# Shaping a minibinder against a Pelagicoccus phosphoesterase

The starting design is a 79-residue minibinder of helices and strands, and it does not settle into any reliable position on its target, a phosphoesterase from Pelagicoccus (possibly a single domain of that protein).

Target sequence: MSRKIAVISDTHGKVPERLLTHLSKADEIWHLGDVTQPHVLIPIQNLGRPLVVVKGNCDPYGSWPEIRDLEREGFRFRLQHHPPYAFLENTTAILYGHLHQPLDDSEHGLRALNPGAVTGPRHGSAASFAWLTFPEAGKWDWQVEPL

Starting binder sequence: MEEELKKELKENVIEFKIEKGTLIMKVPKEKIEELKEVTKKYFEKKKYPSFFEIDEENNILKLETSAFMLYFIYKILSE

Modelled complex:
Amino acid sequence: MSRKIAVISDTHGKVPERLLTHLSKADEIWHLGDVTQPHVLIPIQNLGRPLVVVKGNCDPYGSWPEIRDLEREGFRFRLQHHPPYAFLENTTAILYGHLHQPLDDSEHGLRALNPGAVTGPRHGSAASFAWLTFPEAGKWDWQVEPL
Amino acid sequence: MEEELKKELKENVIEFKIEKGTLIMKVPKEKIEELKEVTKKYFEKKKYPSFFEIDEENNILKLETSAFMLYFIYKILSE
Repeated sequence: MSRKIAVISDTHGKVPERLLTHLSKADEIWHLGDVTQPHVLIPIQNLGRPLVVVKGNCDPYGSWPEIRDLEREGFRFRLQHHPPYAFLENTTAILYGHLHQPLDDSEHGLRALNPGAVTGPRHGSAASFAWLTFPEAGKWDWQVEPL
Repeated sequence: MEEELKKELKENVIEFKIEKGTLIMKVPKEKIEELKEVTKKYFEKKKYPSFFEIDEENNILKLETSAFMLYFIYKILSE
């Protein structure tokens, strides 16, 4: 079965109902930081899906790890809130937030991916998140979903 | 255009650091706007986002951009 991961970022104290509708279809949820008030995650937690969170600059000190390294379906992902400025070996993609705009860059086989912001999108972009999927063995896909 | 950007960065950036994904550059006051515009034009041609903030009181130019462009600029300044 194909795993479907919802990647969200920059919720800033809000979890809109239309976001929850999308998340109810996910097998797993990754939050790239700037939750701000941890209690607003309760509706997401109540979905009963695995939830991974990394700490952003607006989050309480000591709340979540600043970096998570995860492996899914044979691919390696690094989750962090701030943009990276160095490349990693043996990493499929670095997922980051902070800029409130969806971004997709590639260099030397490494992708750096931003799902955009759930709240307060910048530069004329729509609020958004992303789907990370594995359509078949040895393949992965990234698709930004407007909210 | 890349060589022009490298020259302007190396000639005009006195100090730099990255804090929380923002490149913070100390630049002489009279050169801040020129450096911003050279950098902005390069990023626009390459179709990368660039977000600038100028702190004139402290002679600081701040830049936020995508991961690879941040790495690119940081590498130039570190050479």

All structures and binding outcomes here are predicted from models of the two proteins together, not measured. Each step makes replacements in the parent, meaning the best design so far, and is compared with it.

## The binder's third helix and the segments leading to it

Step 1 changes proline 49 to leucine, in a loop, and leucine 70 to valine, in helix 3. The variant comes out behind in the prediction. Neither it nor the parent docks reliably, so there are no contacts to explain the difference.

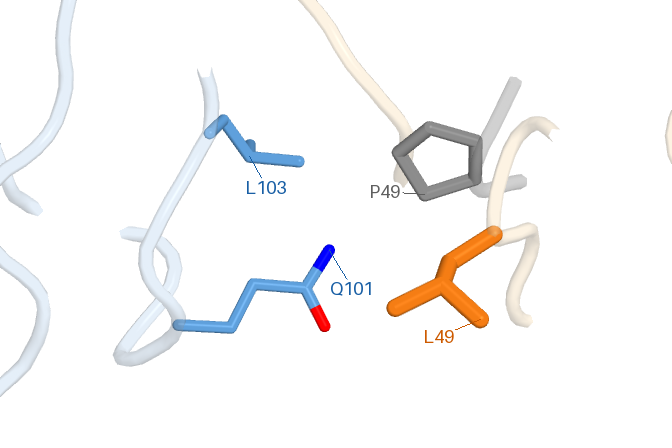
Proline 49 to leucine near target Gln101 and Leu103, with the old side chain gray, the new one orange and target residues blue. In every panel, a dashed line is a polar contact in that particular model; the text follows the consensus of the predictions, so the two can differ.

In step 2, glutamate 64 to leucine, in strand 4, accompanies leucine 70 to alanine, and the modelled interaction gets weaker. One removes a charge and the other trims a hydrophobic side chain, but the binder's placement stays uncertain and their effects cannot be separated.

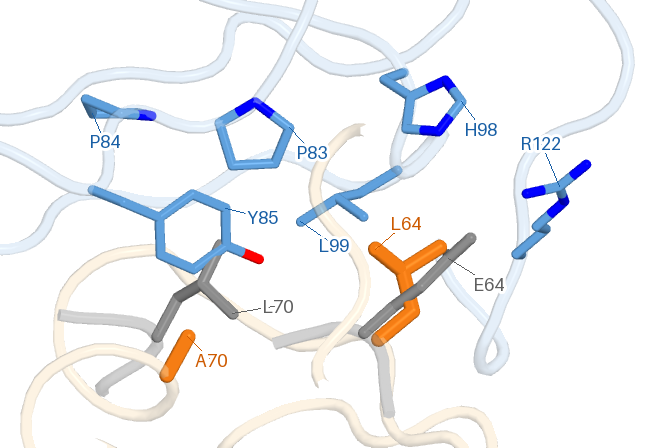
Glutamate 64 to leucine and leucine 70 to alanine, with target Pro83, Tyr85, His98 and Leu99.

Step 3 combines phenylalanine 51 to methionine, in strand 3, with leucine 70 to aspartate, and falls behind in the prediction. Again no dependable pose emerges. Every variant so far loses Leu70, but always alongside another replacement, so the cause remains open. The starting design is still the parent.

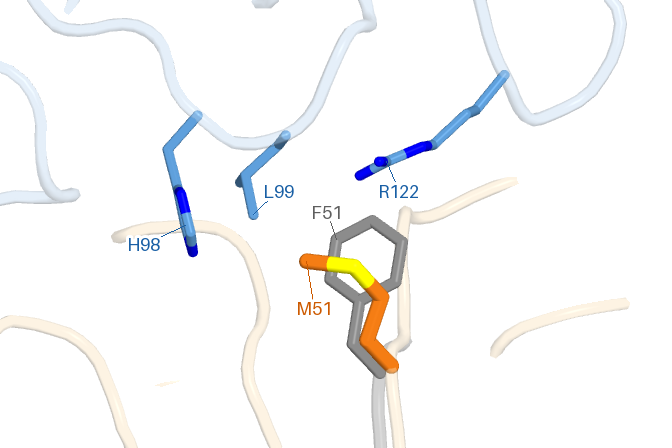
Phenylalanine 51 to methionine near target His98, Leu99 and Arg122, with the old binder laid onto the new pose.

Step 4 changes alanine 67 to tyrosine, in helix 3, and the modelled interaction gets much stronger. The binder now takes a definite position. Tyr67 lies against target Pro84, Ala86, Ile94, Tyr96, Leu110 and Ala112. Its side chain hydrogen-bonds to the backbone of target Ala86 and Leu88, while its own backbone bonds to target Tyr96.

The likely explanation is that the ring fills a largely hydrophobic pocket and the hydroxyl finds polar partners there, neither of which alanine's methyl group can do. This variant becomes the parent.

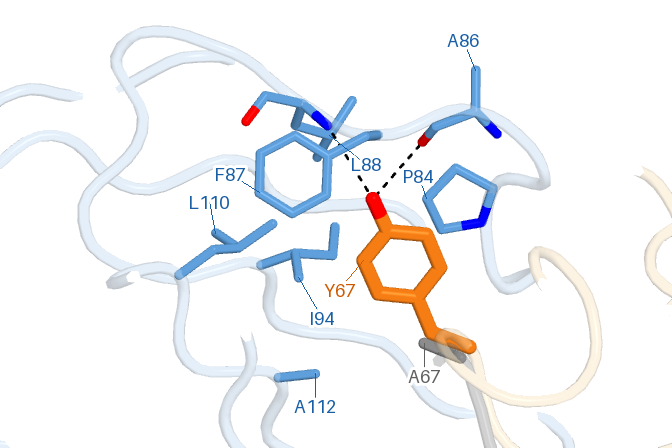
Alanine 67 to tyrosine among target Pro84, Ala86, Leu88, Ile94, Leu110 and Ala112.

## The binder's loop beside target Asp105

Step 5, tyrosine 48 to phenylalanine, comes out far behind in the prediction. Tyr48 only grazes target Asp105, yet without its hydroxyl the binder has no settled placement. A polar tip may suit this acidic neighbor, although so light a contact hardly explains so large a loss.

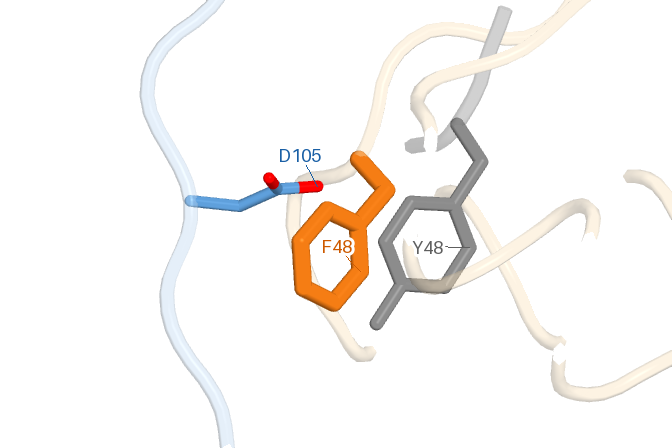
Tyrosine 48 to phenylalanine beside target Asp105.

## The surface around target Tyr85

With leucine 70 to valine alone in step 6, the modelled interaction gets much weaker. Binder Leu70 rests on target Pro83 and Tyr85, whereas the valine variant no longer docks reliably. Valine is shorter and branches next to the backbone, so it may both reach less far and sit less comfortably in a helix.

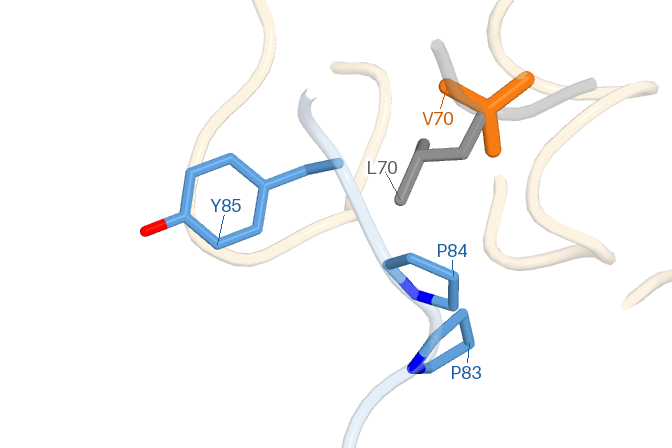
Leucine 70 to valine, with target Pro83, Pro84 and Tyr85.

Step 7 changes tyrosine 71 to lysine, further along helix 3, and finishes about level in the prediction. Both side chains lie against target Tyr85, Ala86 and Phe87, and lysine adds a salt bridge to target Glu107. Its hydrocarbon stem and new charge pairing may together make up for the ring. The parent keeps Tyr71.

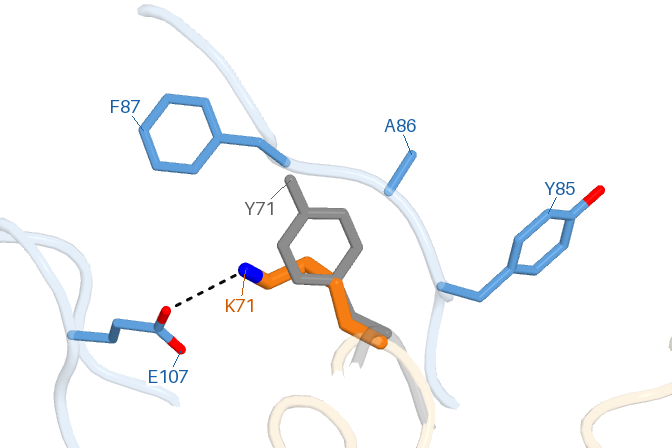
Tyrosine 71 to lysine, with target Tyr85, Ala86, Phe87 and Glu107.

Leucine 70 to isoleucine, in step 8, lands far behind in the prediction. The defined pose, with Leu70 on target Pro83 and Tyr85, disappears again. Isoleucine matches leucine in size but shares valine's early branch, which suggests that shape matters here beyond simple hydrophobic bulk.

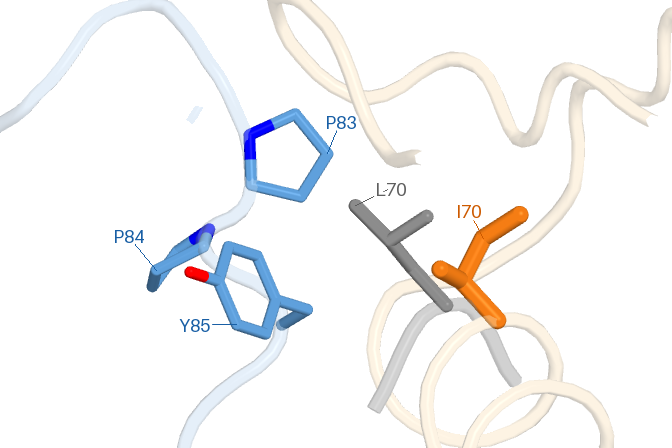
Leucine 70 to isoleucine next to target Pro83, Pro84 and Tyr85.

In step 9, isoleucine 18 to leucine, in strand 1, makes the modelled interaction much weaker. Either residue touches target Tyr85, but other contacts go: binder Leu70 leaves target Pro83 and Tyr85, and binder Tyr67 loses its hydrogen bond to the target Leu88 backbone. The altered shape may shift how helix 3 meets the target.

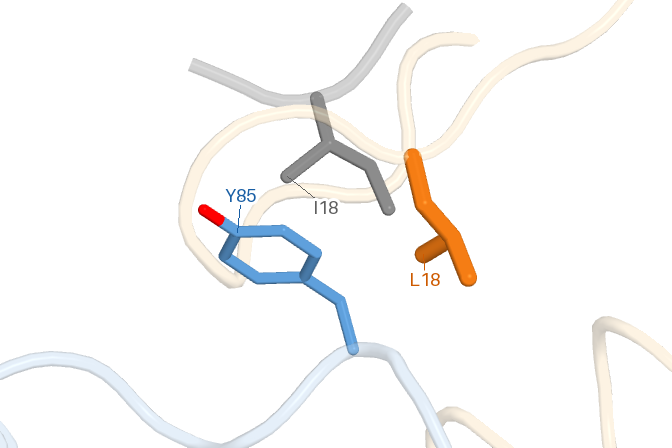
Isoleucine 18 to leucine against target Tyr85.

## Target His98 and the patch around Leu110

Step 10 tests glutamate 64 to leucine by itself, and it comes out far behind in the prediction. Binder Glu64 both lies against target His98 and hydrogen-bonds to it. Leucine touches His98 and neighboring Leu99 but cannot supply that bond, and the backbone of binder Lys20 also loses its bond to target His82. Extra hydrophobic contact seems a poor exchange for these polar links.

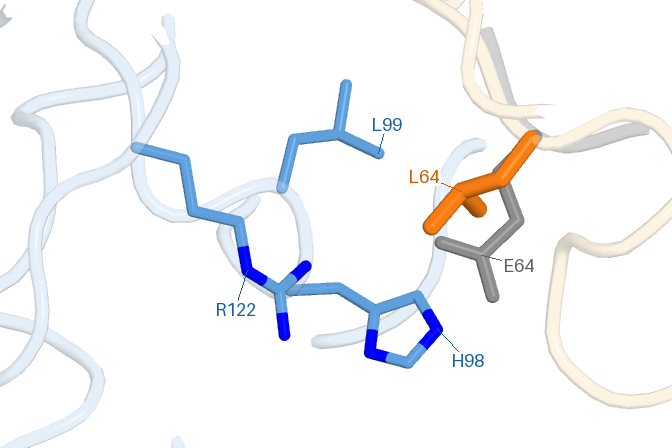
Glutamate 64 to leucine, with target His98, Leu99 and Arg122.

The replacement in step 11 is phenylalanine 68 to tyrosine, in helix 3, and the modelled interaction gets much weaker. Binder Phe68 nestles against target Asp105, Ser106, Glu107, Leu110 and Ala112; with tyrosine, the binder's position becomes uncertain. The site may lack room or a bonding partner for the added hydroxyl.

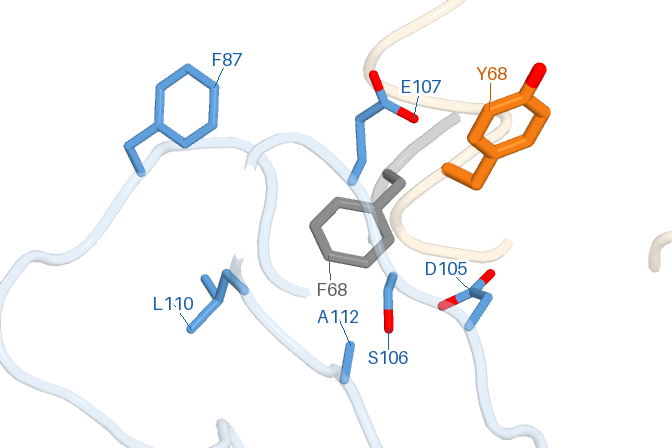
Phenylalanine 68 to tyrosine among target Asp105, Ser106, Glu107, Leu110 and Ala112.

Step 12, glutamate 64 to aspartate, ends far behind in the prediction. The shorter side chain keeps the charge and the hydrogen bond to target His98, but no longer lies against that residue. Read alongside leucine, this suggests that position 64 needs both glutamate's reach and its polar end.

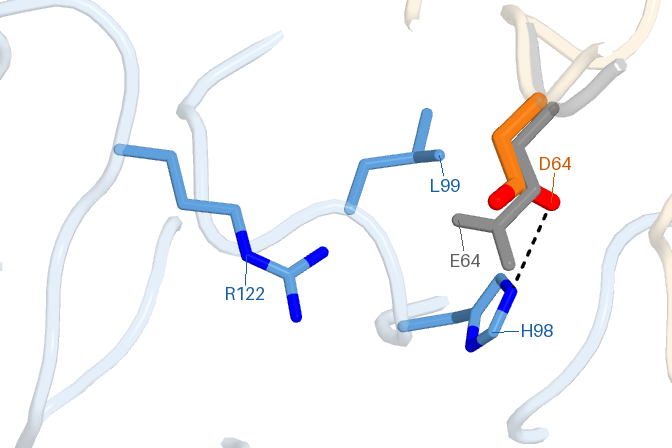
Glutamate 64 to aspartate near target His98, Leu99 and Arg122.

When step 13 changes phenylalanine 68 to leucine, the modelled interaction gets far weaker. The ring's broad contact with the target patch around Leu110 gives way to an unresolved pose. Leucine is hydrophobic too, but probably cannot cover the same surface as a flat ring.

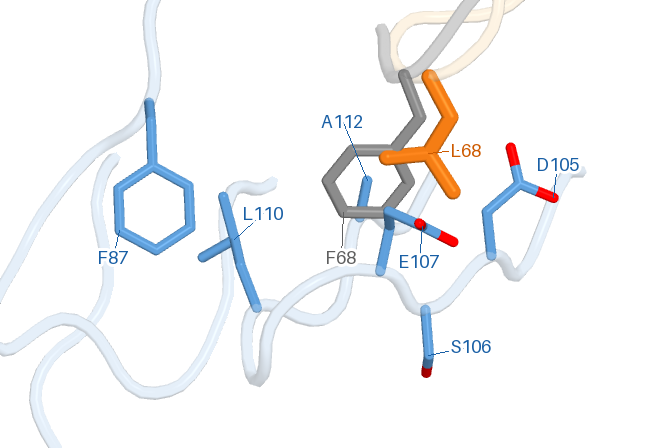
Phenylalanine 68 to leucine, with target Asp105, Ser106, Glu107, Leu110 and Ala112.

## The polar rim at target His82, Asp105 and His123

Step 14 pairs two loop replacements, lysine 20 to glutamate and tyrosine 48 to lysine, and comes out ahead in the prediction. Glu20 keeps the contact and backbone hydrogen bond that Lys20 has with target His82, and adds contact with target Asn57 and a backbone bond to target His98. Lys48 forms a salt bridge with target Asp105, which tyrosine merely brushes.

Either change could account for the gain, since neither is tested alone. Both are carried into the new parent.

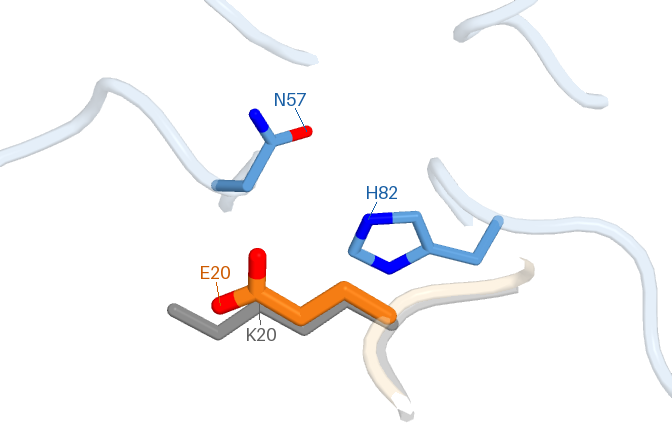
Lysine 20 to glutamate beside target Asn57 and His82.

In step 15, phenylalanine 51 to aspartate, the modelled interaction gets stronger. The strand 3 phenylalanine simply leans on target His123, whereas aspartate hydrogen-bonds to it. A carboxylate is a natural partner for histidine, and that directional bond plausibly suits this loop better than a nonpolar ring does. Asp51 joins the parent.

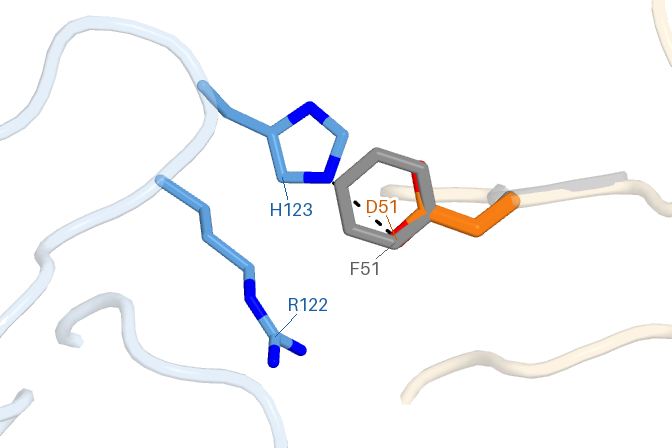
Phenylalanine 51 to aspartate, with target Arg122 and His123.

## The binder's first strand and second helix

Step 16 brings together isoleucine 18 to phenylalanine and phenylalanine 43 to leucine, and the modelled interaction is essentially unchanged. Binder residue 18 still touches target Tyr85, while residue 43, in helix 2, has no consistent target contact in either form.

Elsewhere, binder Pro49 gains contact with target His123, and binder Tyr67 meets target Tyr85 as binder Leu70 leaves it. Binder Glu20 loses its backbone bond to target His98. These shifts may cancel out, and neither replacement is kept.

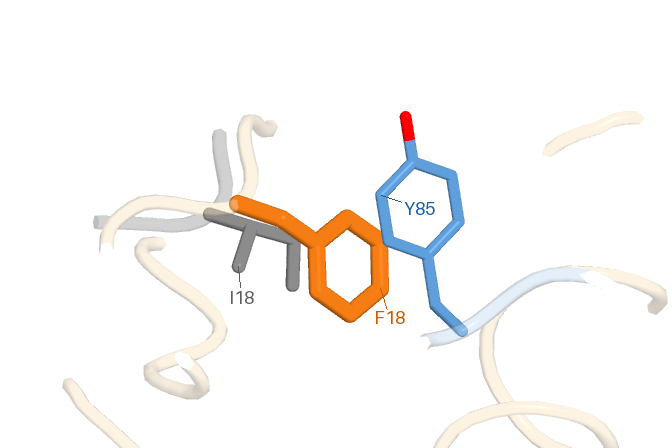
Isoleucine 18 to phenylalanine against target Tyr85.

Glutamate 15 to serine, in step 17, draws roughly even in the prediction. Neither side chain at this strand 1 position engages the target steadily, which probably explains why removing the charge matters so little. The parent retains Glu15.

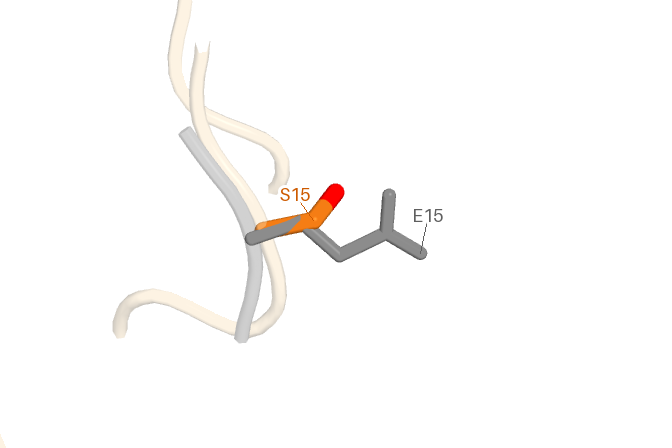
Glutamate 15 to serine, with no target residue close enough to be drawn.

## Helix 3 against the target's Asp105 to Ala112 stretch

Step 18 changes phenylalanine 68 to asparagine, and the modelled interaction gets much weaker. Asn68 touches target Asp105 and bonds to it through the backbone, but gives up the ring's contacts with target Ser106, Glu107, Leu110 and Ala112.

Binder Ser66 gains a hydrogen bond to target Asp105, and binder Tyr67 picks up target Tyr85 and Ser106. However, Tyr67 loses its bond to the target Ala86 backbone, and binder Glu20 its backbone bonds to target His82 and His98. Removing the ring appears to unsettle the wider interface.

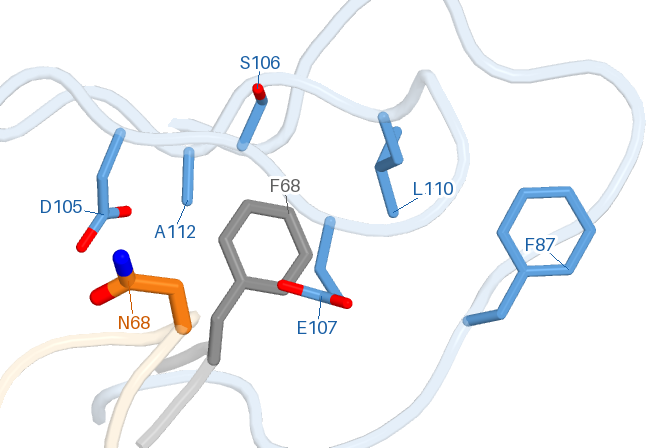
Phenylalanine 68 to asparagine among target Asp105, Ser106, Glu107, Leu110 and Ala112.

Step 19, phenylalanine 68 to aspartate, comes out far behind in the prediction. Like asparagine, it retreats to a contact and a backbone bond with target Asp105, but now places like charges close together. Binder Lys48 loses its salt bridge to Asp105, binder Glu20 its backbone bond to target His98, and binder Tyr67 its bond to target Ala86.

Tyr67 gains contact with target Tyr85 and a bond to the target Glu107 backbone, and binder Pro49 reaches target His123, without making up the loss. Repulsion may contribute, but the neutral asparagine's result points to the missing ring as the shared problem. Phe68 stays.

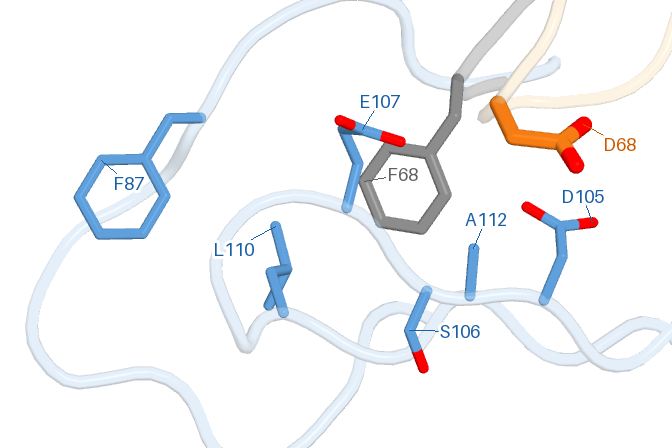
Phenylalanine 68 to aspartate, with target Asp105, Ser106, Glu107, Leu110 and Ala112.

## The complete interface

The best design is the parent formed in step 15, carrying alanine 67 to tyrosine, lysine 20 to glutamate, tyrosine 48 to lysine and phenylalanine 51 to aspartate. It comes out far ahead of the start in the prediction, with a confidently modelled interface.

Final binder sequence: MEEELKKELKENVIEFKIEEGTLIMKVPKEKIEELKEVTKKYFEKKKKPSDFEIDEENNILKLETSYFMLYFIYKILSE

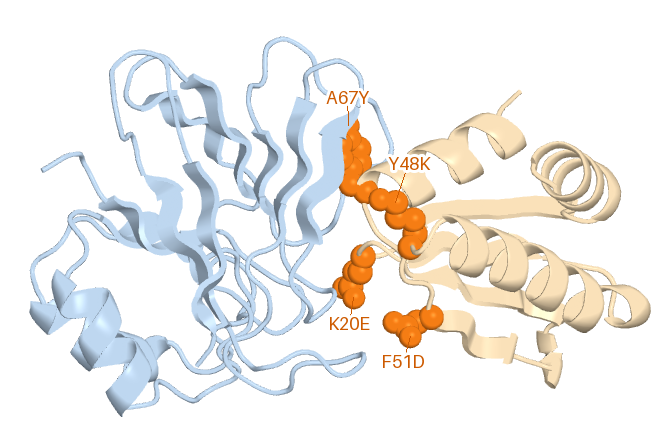
The whole final complex, with the target pale blue, the binder pale orange and side chains that differ from the start as orange spheres.

## What this target wants from a binder

The predictions favor an interface centered on helix 3. Binder position 67 suits tyrosine, with its ring in the pocket around target Ile94 and Leu110 and its hydroxyl bonded to target backbone. Position 68 prefers phenylalanine over every alternative tried, and position 70 prefers leucine against target Pro83 and Tyr85. Binder Ile18, Tyr71 and Tyr74 also cover Tyr85, with lysine tolerated at 71, while binder Pro49 rests on target Leu103.

Around this center, the models favor matched polar side chains: binder Glu64 for target His98, Asp51 for target His123 and, supported only as a pair, Glu20 by target His82 with Lys48 by target Asp105.

The predictions argue against tyrosine, leucine, asparagine or aspartate at binder position 68, valine or isoleucine at 70, leucine or aspartate at 64, leucine at 18 and phenylalanine at 48. Many of these look conservative, yet the modelled interface appears to depend on the particular shape, reach and polar groups of each side chain.